Side chains at the interface of a minibinder with L-fuculose-phosphate aldolase

A histidine sits on a helix of our target, with a tyrosine and an aspartate about a turn away, and its ring offers a binder both a flat face and hydrogen-bonding edges. The target is L-fuculose-phosphate aldolase from Actinomycetota, and its partner is an 89-residue minibinder. Every structure and binding effect we discuss is a computed prediction, not an experimental measurement.

Here is the target: MNYVPGDLRDQLAHVGYDVVQAGLVCGSGGNLSARIPDEDAIWITASGTWLDRLSRPSFVPVDITDGEVVAIGNMPPPRIEPTSELALHLALYRARPDVNAVVHLHPQTALLLDALGEHIRIVTTDHAFYLRRVSTVPFRLPGTTELAALTAAMAADGTDCLVLSQHGCVVMGDSVELAHKRARNLEEAATLTYRALAAGRLENLRDCPEAFLDRLAGSAAVTV

Here is the starting binder: MISEKELDKELEFFKALFKHEYGEDKLNEISDELLRKQAGNYYYLGFVPYEEFLKEVEEDNKILYDFFKDLYENGGKIYNDFYYKNYRR

Predicted complex (target, then binder):
């Protein structure tokens, strides 16, 4: 890569802009977080933020263990409140020490398939590589510790992409970039699945070739 | 306090971003010391009032004022354009 990666807040602001342009949220929906290196803390979007209008002040530093807003350096803690969905993010970081970024969005096609009782199909090699599998979390009230606990329990087996029934989706990665790519691939796979369904051709839809799936199972270092 | 090593990374990033937005010639008009000072202040943005930060930047250098003001107001778009120009998704 021929670029200098920005601060995590800059990377998340980039993701926010891109996912709004891609139509994966609208208004003040969605929230983003990243684990601060060598800290037991995350940067997380503040309450009421619009993801296409993020900048460094849009993020709140929060301790993963106790959920409190923390100071960075010798500065006092900021006076802004984290997203109302903080519990969801914290539960995922606590359950998954390997996760360094969490992206929560409202992709319409993924949610439409869920509302129809359909599952997102893994069609292309990119879908297989980035998504691996997509699990569905049964409905719980948004912003509750119950939703957070159930989602984290279902992510504990290594699942990185979850549909939160009638609410949104959450994807995670060991970097902001990986979580971003997963978010985009999730809605692309949902779009392909829905187009097949709408054409009356879902039963004809072929999943990603077994040869590629076998290669992924045999390799720890596949890069695309 | 941001460490000197982390501030070096911030400075390297802001130089690359500034060069992308304004070109090498404009970057060469800004002292590394001044850009480093304001990169350090920008790191704490959200802990320091935005208006106070921008006022200090404007007193130091009007070109840097425009740069950091734009990052504050349009950061996600600027980062997105920078990344897409240099990378494939």
């Amino acid at each position: 890569m021929n670029y200098v990666p920005g601060d995590l807040r800059d990377q998340l602001a980039h993701v926010g802009y891109d996912v709004v342009q891609a139509g994966l949220v609208c208004g003040s929906g969605g929230n983003l977080s990243a684990r601060i290196p060598d800290e037991d803390a995350i940067w997380i979007t503040a309450s009421g933020t619009w993801l296409d209008r993020l900048s460094r002040p849009s993020f709140v530093p929060v301790d993963i263990t106790d959920g409190e807003v923390v100071a960075i350096g010798n500065m006092p803690p900021p006076r802004i409140e984290p997203t109302s969905e903080l519990a969801l993010h914290l539960a995922l970081y606590r359950a998954r020490p390997d996760v360094n970024a969490v992206v929560h969005l409202h992709p319409q096609t993924a949610l439409l398939l869920d509302a129809l009782g359909e599952h997102i199909r893994i069609v292309t090699t990119d879908h297989a590589f980035y998504l691996r599998r997509v699990s569905t979390v049964p409905f719980r009230l948004p912003g509750t510790t119950e939703l957070a606990a159930l989602t984290a329990a279902m992510a504990a087996d290594g699942t990185d992409c979850l549909v939160l029934s009638q609410h949104g989706c959450v994807v995670m990665g060991d970097s902001v970039e990986l979580a971003h790519k997963r978010a985009r691939n999730l809605e692309e796979a949902a779009t392909l699945t829905y187009r097949a369904l709408a054409a009356g051709r879902l039963e004809n839809l072929r999943d990603c070739p077994e040869a590629f799936l076998d290669r992924l199972a045999g390799s720890a270092a596949v890069t695309v | 306090m941001i460490s000197e090593k982390e501030l070096d990374k911030e400075l390297e990033f802001f130089k690359a971003l500034f060069k992308h937005e304004y070109g090498e010639d404009k970057l060469n008009e800004i002292s590394d010391e001044l850009l480093r000072k304001q990169a350090g202040n920008y790191y704490y943005l959200g802990f320091v009032p935005y208006e106070e930060f921008l006022k200090e930047v404007e007193e130091d250098n009007k070109i840097l004022y425009d740069f950091f003001k734009d990052l504050y107001e349009n950061g996600g778009k600027i980062y997105n354009d920078f990344y897409y120009k240099n990378y494939r998704r």

That histidine is the target's H14, and binder helix 6 lies along it and its neighbours. Binder helix 1 meets the target's N-terminal loop, while helix 3 and the loop after it face target R56, P57 and M75. We compare each mutant with the reference, meaning the best design so far, beginning with the starting binder.

1. Does V48I improve binding, or is it a liability? It is predicted to improve binding, and this mutant becomes the reference. In this binder loop, valine only grazes target M75, and so does isoleucine, while binder F82 and Y87 lose their packing against target Y3. A slightly larger hydrophobic side chain may suit a neighbouring methionine, but the contacts do not explain the gain.

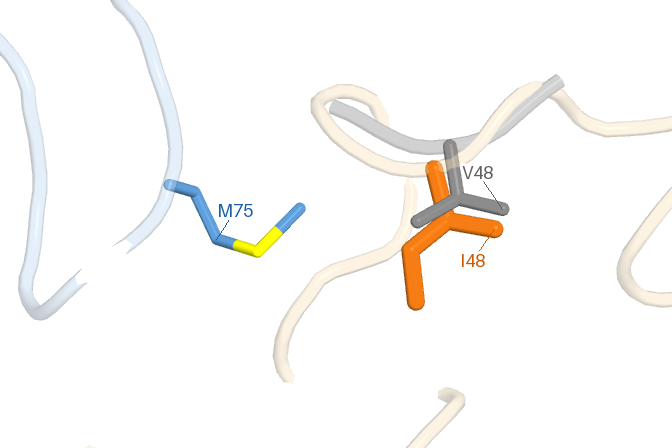
The V48I replacement beside target M75, with the old side chain in gray, the new one in orange and the target in blue. Only one of the repeated predictions is pictured each time, with dashes for its possible hydrogen bonds; some don't hold up in repeat predictions, and the text doesn't count them.

2. Would the Y44F mutant be a stronger or a weaker candidate for binding the target? Neither; it is predicted to be about equivalent, so the reference keeps Y44. Both rings lie against target M75 from helix 3. Phenylalanine is tyrosine without the hydroxyl, which suggests that the hydroxyl adds little here.

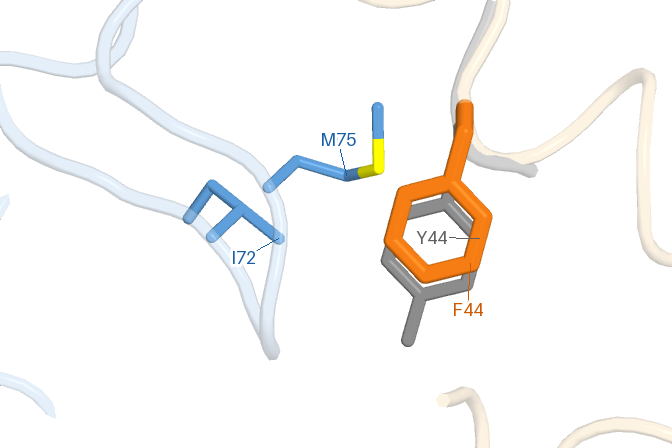
The Y44F replacement with target I72 and M75.

3. Suppose we consider Y42W + Y43D for the binder: is it worth it? Probably not; binding is predicted to fall steeply. In the reference, binder Y42 rests against target R56, and binder Y43 makes a backbone hydrogen bond to target R9. The mutant cannot be placed reliably on the target, so we have no new contacts to read. Added bulk, a new charge or a lost ring could each upset helix 3, and we cannot separate them.

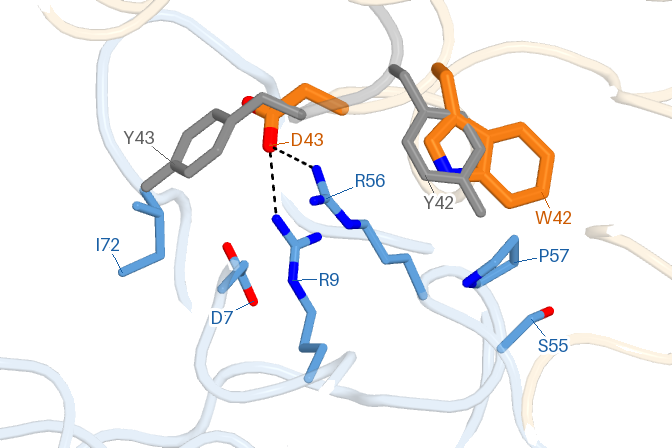
Y42W + Y43D with target D7, R9, S55, R56, P57 and I72.

4. What does L45Q do to the strength of the complex? It weakens the modelled complex, and leucine stays. Either side chain lies against target P57 from the binder loop, so the contact survives while its chemistry changes. A proline ring offers an amide no hydrogen-bonding partner, which probably makes the nonpolar leucine the better match.

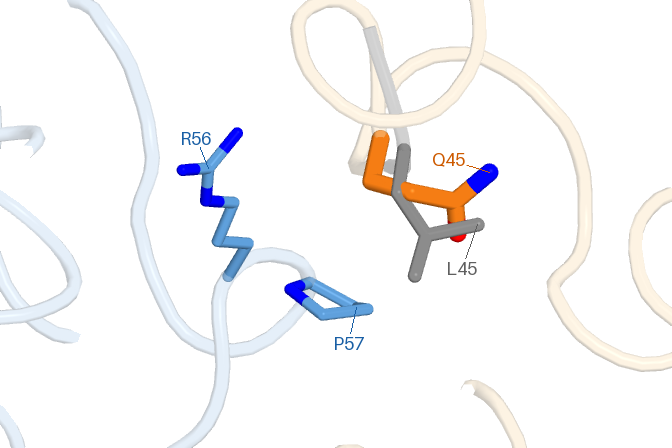
The L45Q replacement with target R56 and P57.

5. Is G46F a help to binding, or a liability? It is predicted to be a liability. The binder's glycine only brushes target P57 and P78, whereas phenylalanine presses against target R9, W43 and I72. But look at the neighbours: binder F47 loses target W43 and P61, and binder Y44 loses target M75. The new ring seems to win its place at their expense, and the loop may also need glycine's backbone freedom.

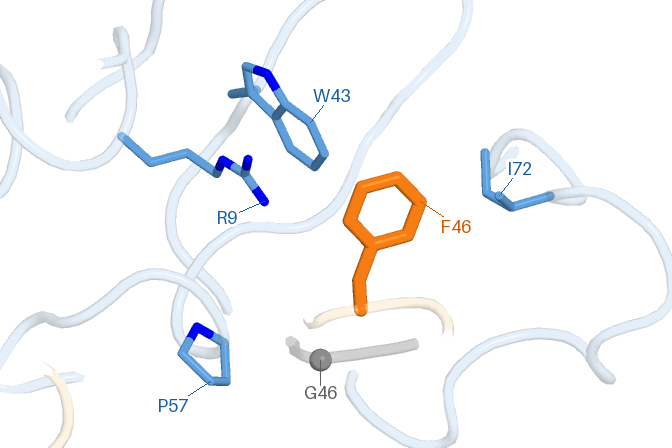
The G46F replacement with target R9, W43, P57 and I72.

6. Would K77D make a stronger or a weaker candidate? Far weaker, the prediction says. The binder's lysine, on helix 6, lies against target Y17, while aspartate holds no lasting contact with the target. Remember that lysine has a long hydrocarbon stem that can cover an aromatic ring. Aspartate is probably too short for that, and reversing the charge may add to the cost.

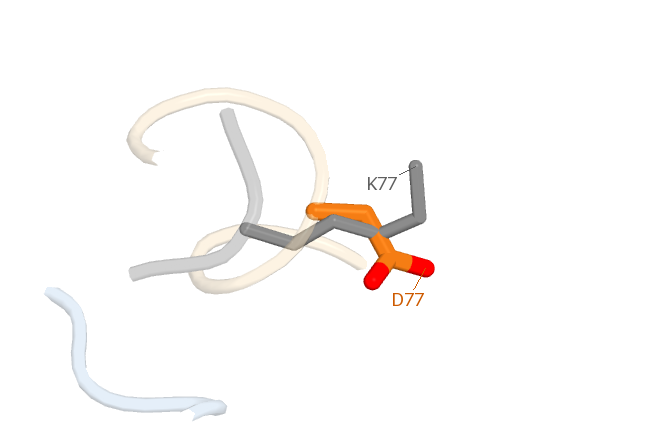
The K77D replacement, with the old binder laid onto the new pose and no target residue near enough to draw.

7. And Y43T, is that worth making? Probably not, since binding is expected to drop. Threonine keeps the backbone hydrogen bond to target R9 and adds a hydrogen bond to target R56. Binder F14 also comes to rest on R56, and binder F47 on target P76 and P77. These gains do not explain the loss; perhaps the β-branched threonine suits helix 3 less well than tyrosine.

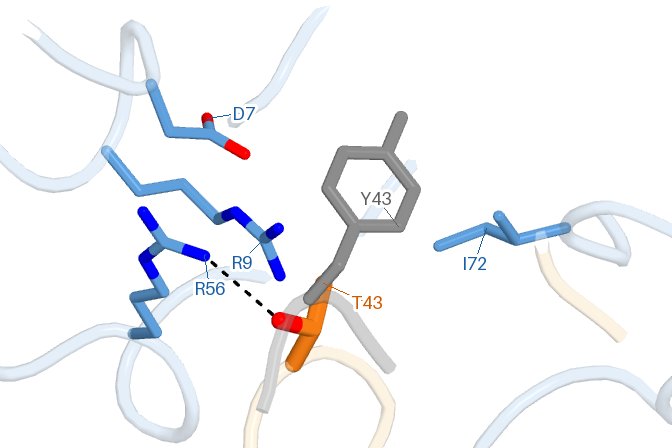
The Y43T replacement with target D7, R9, R56 and I72.

8. What happens to the strength of the complex with N80H? Nothing notable is predicted, and the reference keeps N80. The binder's asparagine hydrogen-bonds to target H14 and sits against both H14 and Y17. Histidine does all of this and also reaches target D18. Either polar side chain appears able to do the job, with no evident reward for the extra reach.

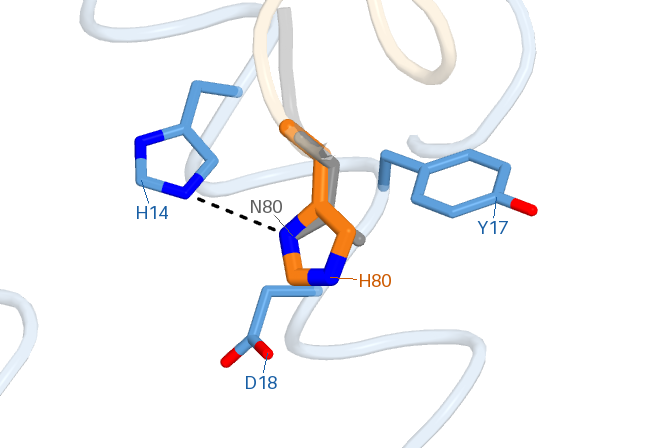
The N80H replacement with target H14, Y17 and D18.

9. Does M1H improve binding, or does it hurt? Neither; it is computed to be roughly neutral, and we retain methionine. The binder's first residue packs against target N74, whereas histidine only skims target G73 and N74. Loosening this contact at the end of the chain apparently costs little.

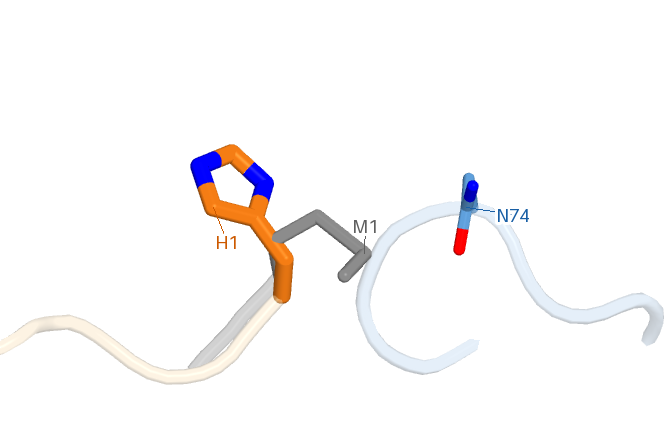
The M1H replacement beside target N74.

10. Would M1Y, at the same position, be a stronger or a weaker candidate? Weaker, by prediction. Tyrosine also trades methionine's packing against target N74 for a glancing touch on G73 and N74. Since histidine makes the same trade without a clear penalty, the contacts leave this result unexplained.

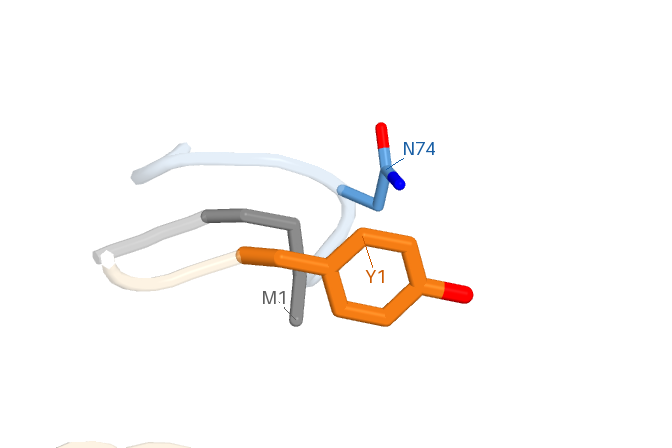
The M1Y replacement beside target N74.

11. How about L71S: is it worth having? Probably not; a loss of binding is predicted. Leucine on binder helix 5 hardly reaches target S55, and the serine mutant gains a backbone hydrogen bond there. Over on helix 6, however, binder K77 leaves target Y17, and binder Y79 and N80 stop packing against target H14, although binder Y84 picks up Y17. We might infer that leucine helps hold helix 6 in position.

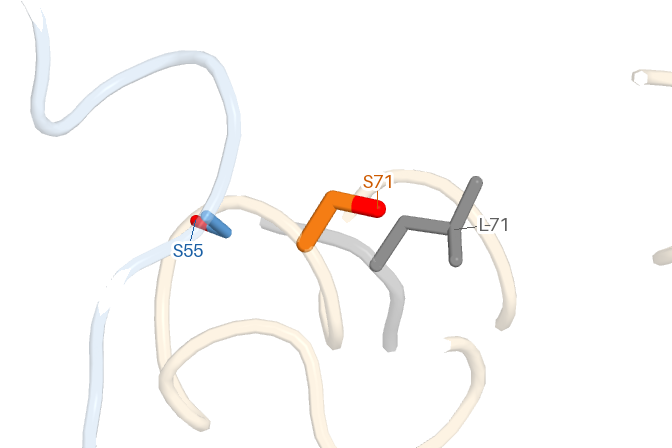
The L71S replacement beside target S55, with the old binder laid onto the new pose.

12. What does Y79F + R88Y do to the strength of the complex? It strengthens the modelled complex, and both replacements join V48I in the reference. Binder F79 gives up tyrosine's hydrogen bond to target D10 but still covers D10, A13 and H14. Where binder R88 has no stable contact, Y88 lies against target V4 and E177 and hydrogen-bonds to H14. Binder Y83 also shifts from target Y3 onto P5 and Q11, bonding to the backbone of P5. The new Y88 contacts are a tempting explanation, but the credit belongs to the pair.

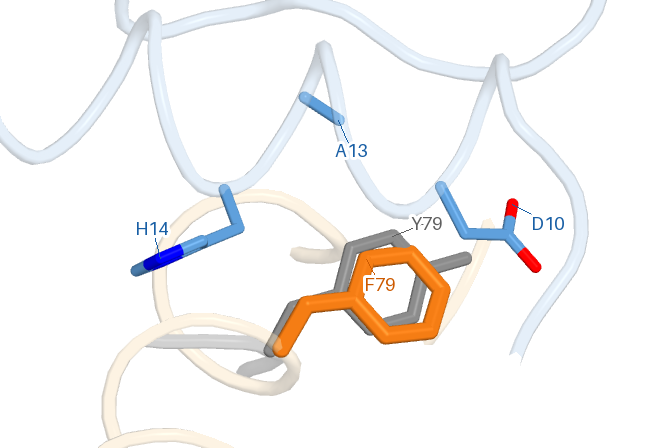
The Y79F replacement with target D10, A13 and H14.

13. Does Y83K improve binding, or is it a liability? A liability, according to the prediction. The binder's tyrosine nestles among target V4, P5, Q11 and H14 and bonds to the P5 backbone. Lysine keeps H14, reaches target Y3 and forms a salt bridge with target E177, but gives up the rest. Binder Y84 also loses H14, and binder Y87 loses V4 and P5. A salt bridge seems poor compensation for disturbing this aromatic cluster.

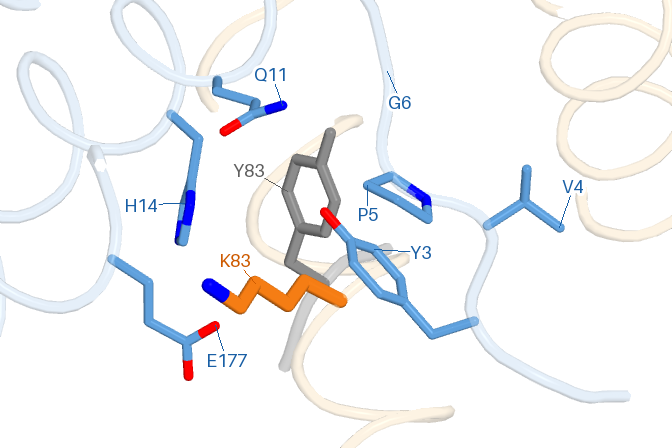
The Y83K replacement with target Y3, V4, P5, G6, Q11, H14 and E177.

14. Is the F14W + L71K mutant a stronger or a weaker candidate? It is predicted to be much weaker. Before and after, binder position 14 only grazes target D10 and R56, and position 71 only grazes target S55. Binder F79 does lose target A13, but that hardly accounts for so large a fall. Disturbed packing within the binder would fit both this result and L71S, though we cannot blame either replacement alone.

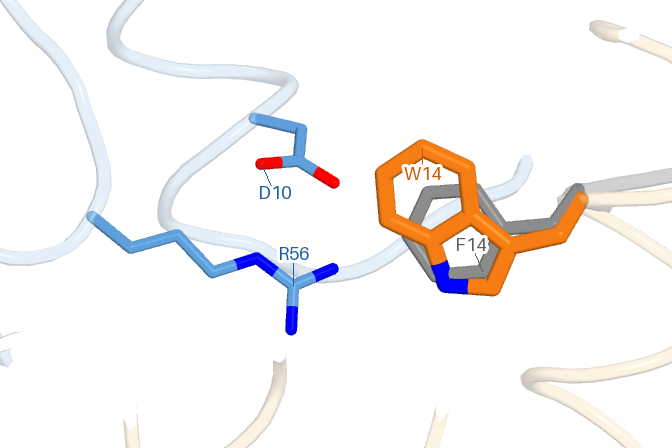
The F14W replacement with target D10 and R56.

15. Now take F13G + Y42D: is it worth it? Probably not; predicted binding falls sharply. Binder D42 keeps tyrosine's packing against target R56 and adds a salt bridge and a backbone hydrogen bond to it, while binder G76 gains a backbone-to-backbone bond with target L54. Yet glycine loses the hold of binder F13 on target P5 and G6, and binder Y83 stops packing against P5. Losing the rings, or putting flexible glycine in helix 1, may outweigh the polar gains, but neither replacement is tested alone.

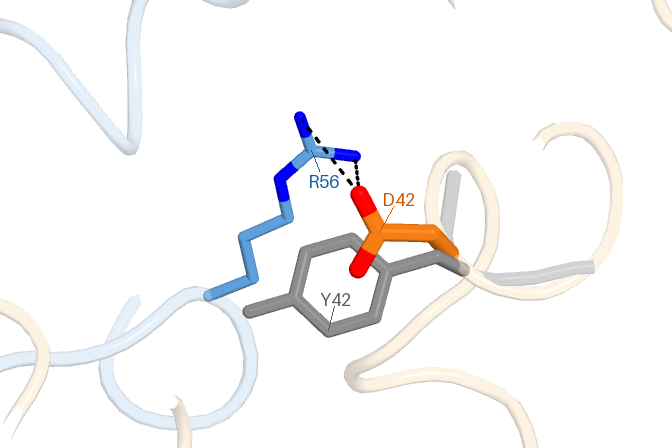
The Y42D replacement beside target R56.

16. What does Y65A do to the strength of the complex? It is predicted to strengthen it, and the mutant becomes the reference. Neither tyrosine nor alanine at this position on binder helix 5 keeps a contact with the target, so the interface offers no direct explanation. Alanine favours helices, and the benefit may come through the binder's own fold.

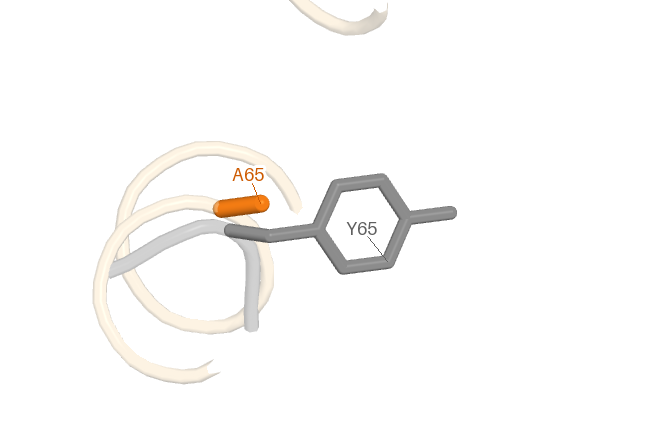
The Y65A replacement, with no target residue near enough to draw.

The best design overall therefore carries V48I + Y65A + Y79F + R88Y. It is predicted to be far better than the starting binder, and its interface is modelled with confidence.

Here is its sequence: MISEKELDKELEFFKALFKHEYGEDKLNEISDELLRKQAGNYYYLGFIPYEEFLKEVEEDNKILADFFKDLYENGGKIFNDFYYKNYYR

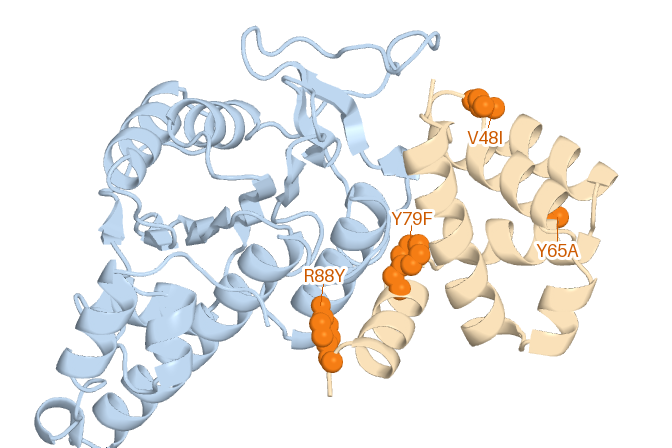
The whole final complex, with the target in pale blue, the binder in pale orange and the side chains that differ from the start as orange spheres.

So what does this target want from a binder? Around target H14 and the N-terminal loop, the predictions favour an aromatic face on helix 6. Binder F79, Y83 and Y84 lie against H14, and Y87 and Y88 cover target V4, with F13 from helix 1 on target P5 and G6. Hydrogen bonds accompany this packing, from binder Y83 to the target P5 backbone, from Y84 to target D18, and from Y88 and N80 to H14. Histidine serves about equally at binder position 80, while position 77 does much better with the long lysine against target Y17 than with aspartate.

Around target P57 and M75, the predictions favour nonpolar packing: on the binder, an aromatic ring at 44, leucine at 45 and isoleucine at 48, with glycine at 46 apparently leaving F47 room to reach target W43 and P61. They also favour keeping binder Y42 and Y43 by target R56 and R9, along with leucine at 71 and alanine at 65, which touch the target little or not at all.

What should we avoid? The predictions argue against crowding the binder loop, placing tyrosine at its first position, and trading its interface rings and leucines for polar or charged side chains. Several such mutants gain a hydrogen bond or a salt bridge and are still expected to bind less well, so we should weigh each new contact against what the old side chain and its neighbours give up.